User: Which surface of the plasmid stabilization protein ParE, from an unclassified Bosea, does this 63-residue minibinder cover?

Target: MKVHWSSRALAEIDTIFAFVAAADRALAERLTFEIEARAAKMAEYPEMGRPGRVDGTREFVVTGTPYIIPYRVRDGRVEILAALHASREWPDHL

Starting binder: SRAERIEKLWAEFRRDIEKKAEEKRRKYREEGDDEGLDLINWIAEEQLKGADEFFGKALAELQ

The predicted pose of the binder on its target:
Amino acid sequence: MKVHWSSRALAEIDTIFAFVAAADRALAERLTFEIEARAAKMAEYPEMGRPGRVDGTREFVVTGTPYIIPYRVRDGRVEILAALHASREWPDHL
Amino acid sequence: SRAERIEKLWAEFRRDIEKKAEEKRRKYREEGDDEGLDLINWIAEEQLKGADEFFGKALAELQ
């Protein structure tokens, strides 16, 4: 299934990259690569994520990273709604 | 050193995860939201595990 990254998710990936890259650019590249690769792999099995707190959404853990991805299946594709690290307020509307 | 920068970043991720989880737990306890408590505990456990795996692997590869 194809993956579509929302503008919010892209901005959060840029923020993740900048935060980690300030300490170590190679590590930032590895982290963002893993996030993107896991999202692509999850799109092959979109039922693997747990039901999200926002109706119609699901969430998957990016294994080996501290990030969680809320997503939904819509129009025959997986829509990545955000890229959240811990303890962010769960949005009521995505 | 690179190892020290990675260790510092790792500690920051863990501290942030734990701090945010505690804030959410207090909120959900006040609201009587048992489902929210279960959710935040699961999230915090998975994120700490992921951070430890990611940064631990990065440090091991430095040699």

Advisor: Its two helices cover a helical patch of ParE around Phe19, Val20 and Leu27, the stretch from Val61 to Ile68, and a region around Arg53 and Trp90. All structures and effects on binding here come from computation rather than measurement. Each candidate is compared with the reference, the best design so far.

User: What does E12K/G50T do? Binder Glu12 grazes target Phe19, and Gly50 skims the target's Gly64 to Pro66 loop.

Advisor: It gives a predicted loss, so the starting design remains the reference. No reliable binding arrangement emerges. Threonine may crowd the loop, though the charge reversal could also matter.

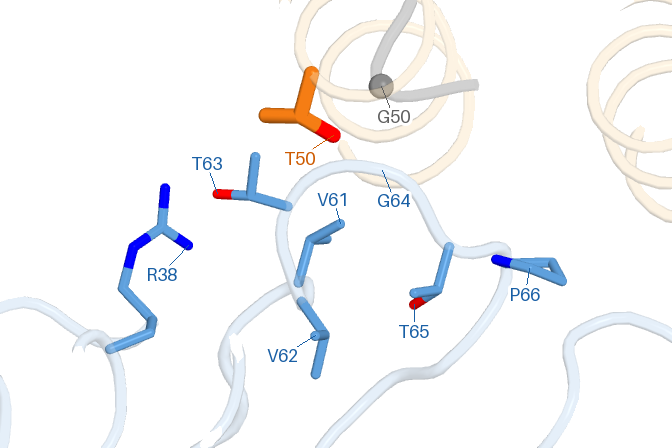
G50T beside target Gly64, Thr65 and Pro66, with the old side chain gray, the new one orange and target residues blue. Here and below, any dashes link polar atoms that lie close in one sampled model; only those that persist from model to model count as bonds in the text.

User: And F13Y/L39Y? Binder Phe13 rests against target Phe19, Val20, Pro66 and Tyr67, and Leu39 against target Arg53.

Advisor: A large predicted gain makes this the reference. Both tyrosines keep those contacts, while Tyr13 adds a hydrogen bond to target Tyr67 and Tyr39 one to target Glu59. Binder Tyr28 also gains a hydrogen bond to target Asp92. Rings tipped with hydroxyls probably suit these partly polar sites, but neither mutation can be credited alone.

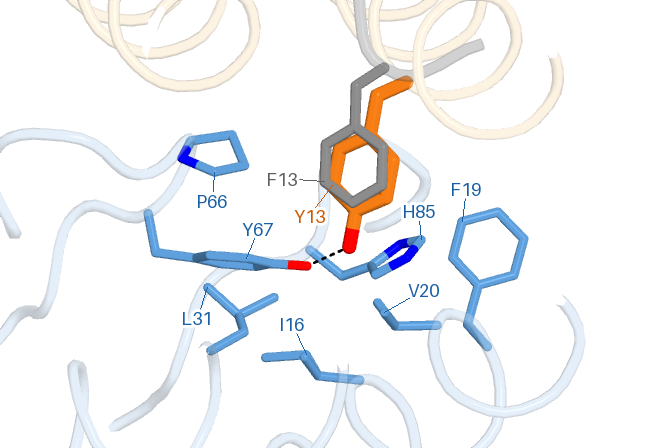
F13Y among target Phe19, Val20, Pro66 and Tyr67.

User: What about I43V/E46N? Binder Ile43 contacts target Ile68 and Trp90, and Glu46 lies against target Val61.

Advisor: The pair brings a predicted gain and is carried forward. Val43 and Asn46 keep the same partners, so the contacts don't explain it. Removing a charge beside a hydrophobic valine may help.

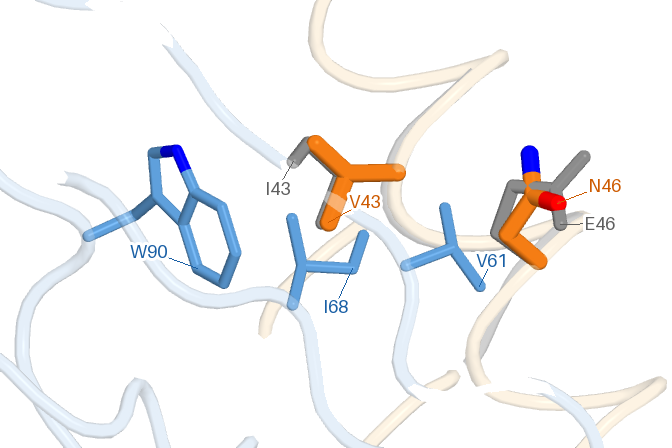
I43V/E46N with target Val61, Ile68 and Trp90.

User: How does E12D/I17Y/F54Q fare? Binder Glu12 touches target Phe19, and Ile17 target Ala86. Binder Phe54 meets target Leu27, Arg30, Leu31 and Thr65, with a backbone hydrogen bond to Gly64.

Advisor: The predicted loss is large, and the reference stands. The candidate cannot be placed confidently. Replacing a ring with polar glutamine beside two leucines is a plausible cause, although the other mutations may contribute.

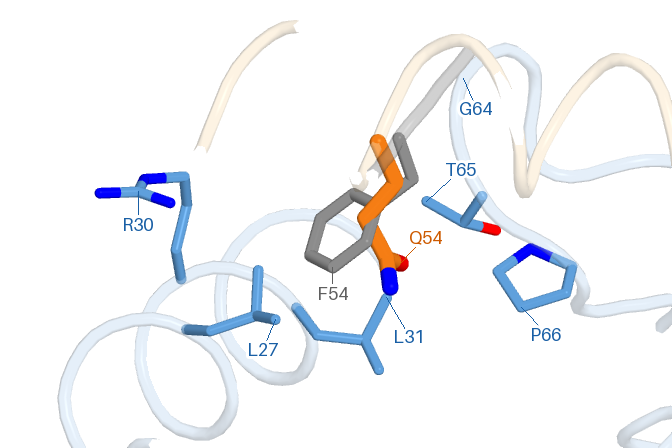
F54Q near target Leu27, Arg30 and Leu31.

User: What happens with E12V/A44E/Q47R? Binder Glu12 touches target Phe19, Ala44 has no steady partner, and Gln47 now only brushes target Pro66, Ile68, Leu84, Ala86 and Trp90.

Advisor: This is a predicted gain and becomes the reference. Arg47 lies against target Pro66 and Ile68 and hydrogen-bonds to the Pro66 backbone. Val12 hardly reaches target Phe19, and Glu44 makes no lasting contact. Elsewhere, binder Lys20 gains hydrogen bonds to the backbone of target Ser87 and Trp90, while Lys24 loses a salt bridge to target Glu89. Arginine's reach may let it both pack and bond, but its effect isn't isolated.

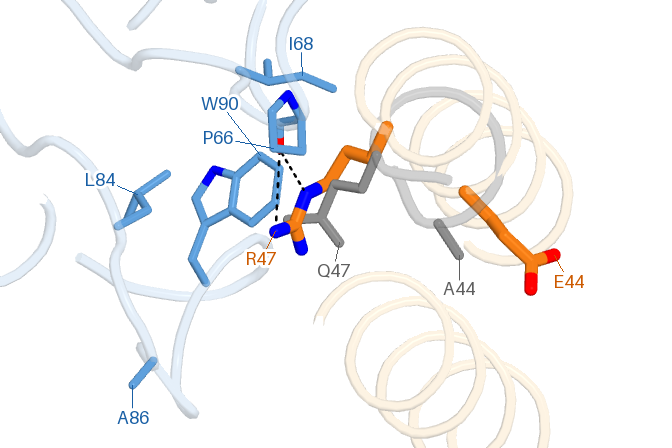
Q47R and A44E with target Pro66, Ile68 and Trp90.

User: And Y13E/Y39R/E61N? Binder Tyr13 sits among target Phe19, Val20, Pro66 and Tyr67, and Tyr39 meets target Arg53, Glu59 and Pro91. Binder Glu61 pairs with target Arg30.

Advisor: A large predicted loss leaves the reference in place. Glu13 has only faint contacts, and Asn61 loses the salt bridge. Arg39 forms one with target Glu59, apparently too little to compensate. A carboxylate probably suits the largely hydrophobic site around position 13 poorly.

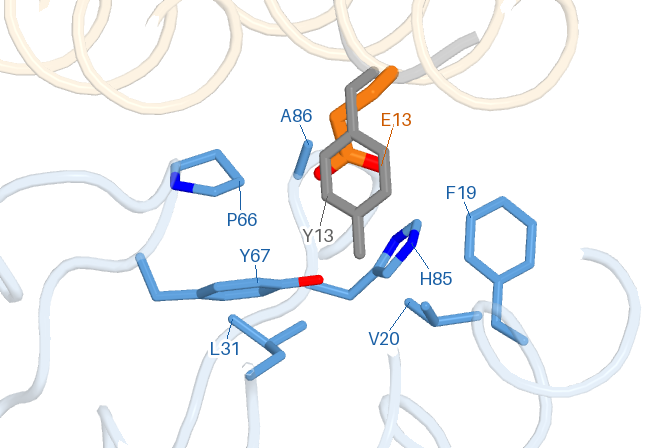
Y13E among target Phe19, Pro66 and Tyr67.

User: What of N46D/R47T? Binder Asn46 touches target Val61, while Arg47 bonds to target Pro66 and rests on Ile68.

Advisor: It is set aside with a large predicted loss. Asp46 still meets target Val61, and Thr47 contacts target Pro66, Ile68 and Ala86 without the backbone hydrogen bond. That missing bond or the renewed negative charge at position 46 could be responsible.

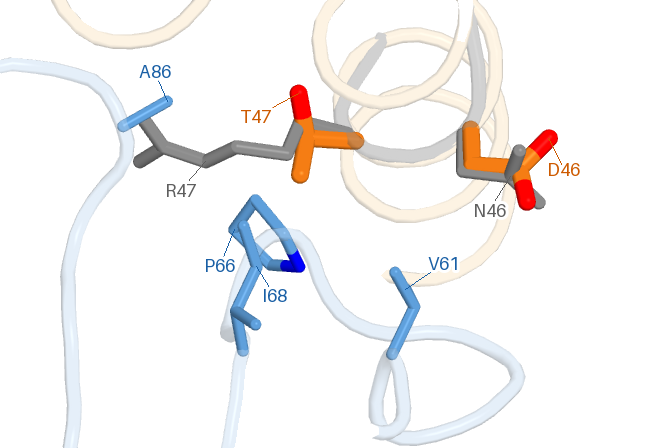
N46D/R47T beside target Val61, Pro66 and Ile68.

User: How about K24Y/R47S? Binder Lys24 touches target Pro91 and pairs with Asp92, and Arg47 engages target Pro66 and Ile68.

Advisor: The result is a predicted loss, so neither is kept. Tyr24 trades the salt bridge for contact with target Trp90 and a hydrogen bond to its backbone. Ser47 keeps the bond to target Pro66 but misses Ile68, suggesting that length matters too.

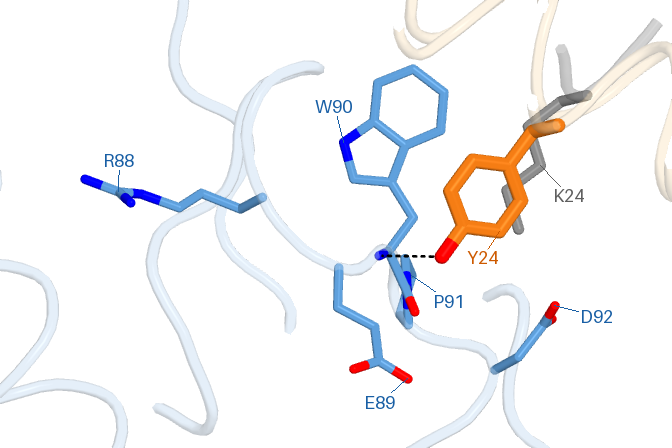
K24Y near target Trp90, Pro91 and Asp92.

User: What does E35D/W42F/A51L do? Binder Glu35 grazes target Arg53, Trp42 spans target Arg50, Val61 and Ile68, and Ala51 touches target Pro66.

Advisor: It produces a large predicted loss and is dropped. Asp35 and Leu51 keep the same neighbours, but Phe42 reaches only target Arg50, and binder Lys20 loses both its bonds to the target backbone. The smaller ring may cover too little surface, or the larger leucine may disturb the fit.

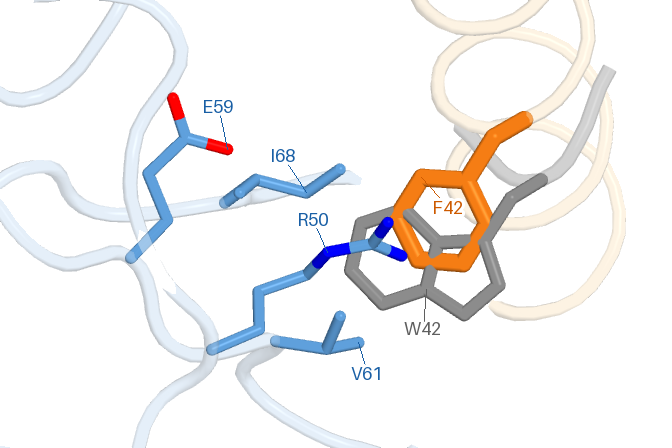
W42F with target Arg50, Val61 and Ile68.

User: And L9V/K24H? Binder Leu9 contacts target Phe19, Val20 and Ala23, and Lys24 meets target Pro91 and Asp92.

Advisor: Predicted binding is essentially unchanged, and the reference stays. Val9 retains only target Ala23, while binder Val12 settles against target Phe19. His24 touches target Trp90 and bonds to its backbone. The new contacts may offset those lost.

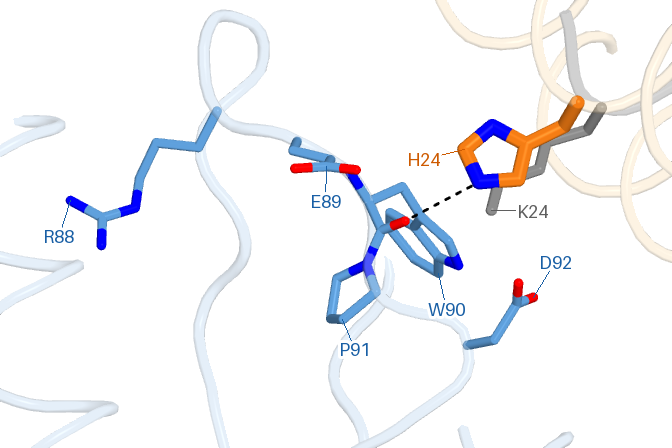
K24H beside target Trp90, Pro91 and Asp92.

User: What about L9K/F54T? Binder Leu9 covers target Phe19, Val20 and Ala23, and Phe54 covers target Leu27, Arg30 and Leu31.

Advisor: Here the predicted loss is large, and neither mutation is retained. There is no dependable model of the complex. Both put polar groups on the mostly hydrophobic helical patch, which probably undermines its packing.

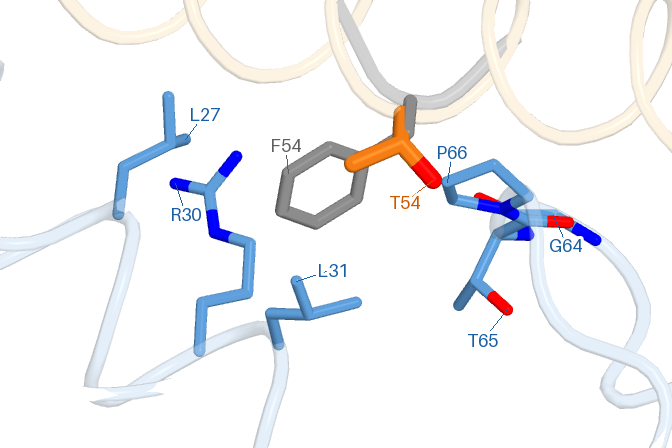
F54T laid onto the earlier design's pose, near target Leu27, Arg30 and Leu31.

User: How does D33L/F54K compare? Asp33, in the binder's loop, pairs with target Arg53, and Phe54 sits on that same helical patch.

Advisor: The reference holds, as this is a large predicted loss. The binder's placement is uncertain. Leucine cannot form the salt bridge, and lysine lacks the flat hydrophobic ring. Three candidates now suggest that Phe54 matters, though each carries other mutations.

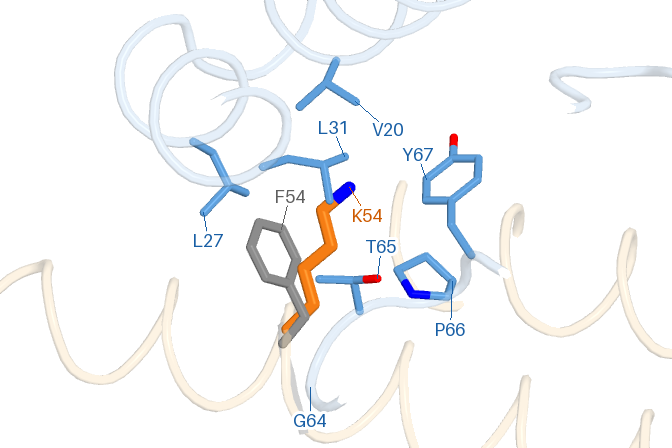
F54K overlaid on the earlier design's pose, with target Leu27, Leu31 and Thr65.

User: And W10L/R47Q? Binder Trp10 has no steady target contact, while Arg47 holds target Pro66 and Ile68.

Advisor: A predicted loss keeps this pair out. Leu10 also lacks a steady partner, and Gln47 loses the backbone bond and only brushes the site. That supports a role for arginine, although replacing Trp10 might affect the binder's own packing.

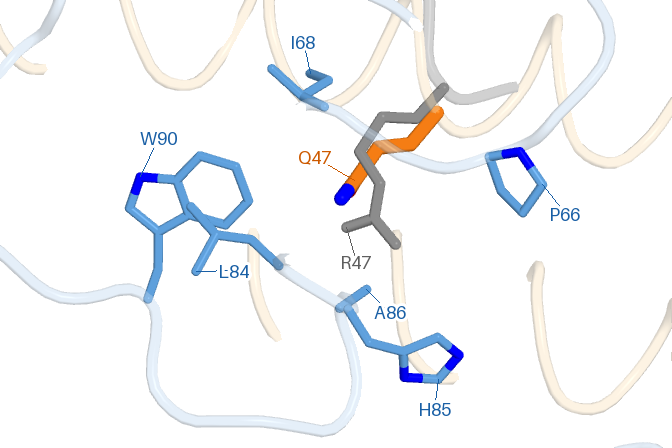
R47Q near target Pro66, Ile68 and Trp90.

User: What comes of K27N/V43I/G50F? Binder Lys27 pairs with target Asp92, Val43 touches target Ile68 and Trp90, and Gly50 skims target Gly64 to Pro66.

Advisor: A large predicted loss follows, so the reference is unchanged. No convincing bound structure emerges. Ile43 fits in earlier designs, so phenylalanine crowding the loop or removal of the salt bridge seems a likelier cause.

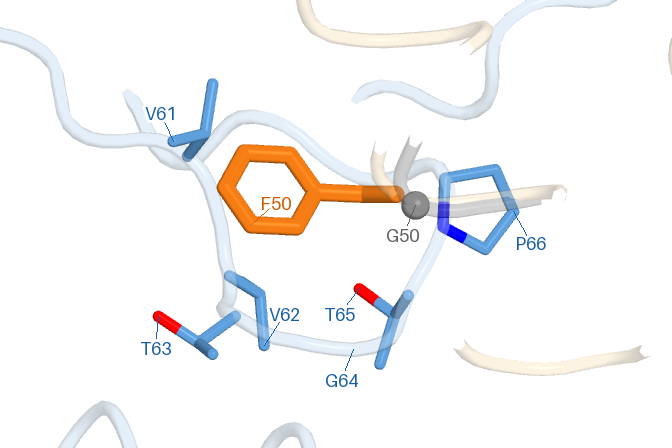
G50F beside target Gly64, Thr65 and Pro66.

User: How about K24Q/W42M/F55M? Binder Lys24 meets target Pro91 and Asp92, Trp42 spans target Arg50, Val61 and Ile68, and Phe55 touches target Leu27.

Advisor: This candidate is dropped with a large predicted loss. Gln24 just grazes target Trp90, Met55 keeps target Leu27, and Met42 retains only target Arg50. Binder Lys20 and Lys27 also lose their polar links. As with Phe42, reduced hydrophobic coverage is a plausible contributor.

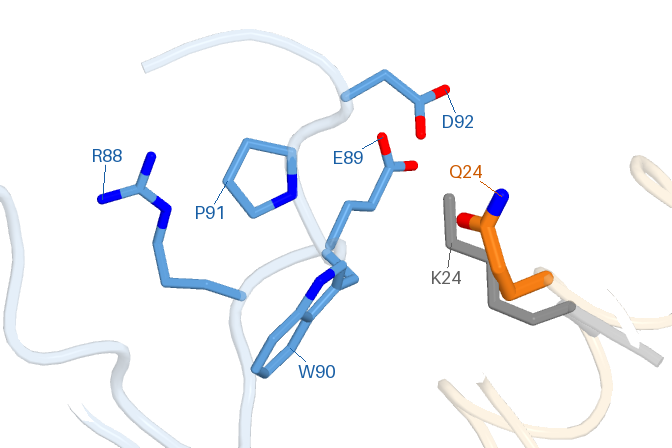
K24Q with target Trp90, Pro91 and Asp92.

User: And Y39D/G50Q? Binder Tyr39 touches target Arg53 and Pro91 and bonds to Glu59, while Gly50 skims target Gly64 to Pro66.

Advisor: It shows a large predicted loss and is not adopted. The complex cannot be modelled with confidence. Aspartate may repel target Glu59, and glutamine may crowd the loop.

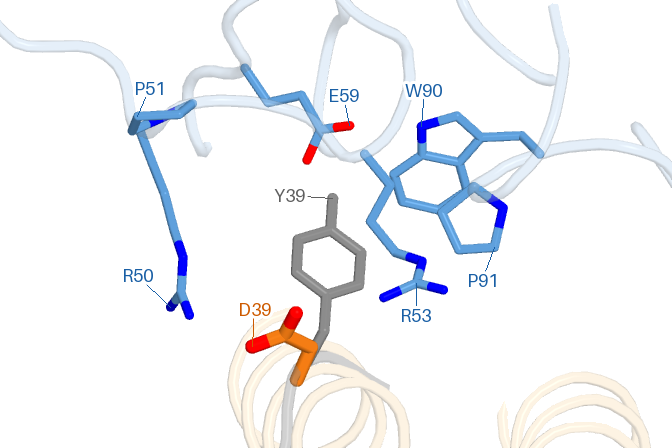
Y39D laid onto the earlier design's pose, near target Arg53, Glu59 and Pro91.

User: Which design is best overall?

Advisor: The one carrying E12V/F13Y/L39Y/I43V/A44E/E46N/Q47R, with a confidently modelled interface and a large predicted gain over the start.

Its sequence: SRAERIEKLWAVYRRDIEKKAEEKRRKYREEGDDEGLDYINWVEENRLKGADEFFGKALAELQ

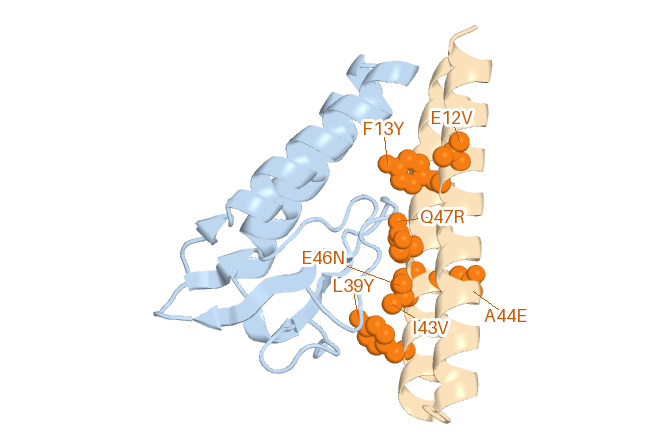
The whole final complex, with the target pale blue, the binder pale orange and side chains that differ from the start as orange spheres.

User: What does this target want from a binder?

Advisor: The predictions favor aromatic anchors on the binder: Tyr13 bonding to target Tyr67, Tyr39 bonding to target Glu59, Trp42 across target Val61 and Ile68, and Phe54 on target Leu27 and Leu31. They also favor binder Arg47 reaching the target's Pro66 backbone, alongside compact Val43 and neutral Asn46. Binder lysines 20, 24 and 27 engage the target's tail, although His24 with Val9 is tolerated.

They disfavor bulk in place of binder Gly50, acids at 13, 39 or 46, smaller side chains at 42 or 47, and polar ones at 54. Every candidate changes several residues, so these individual preferences remain inferences.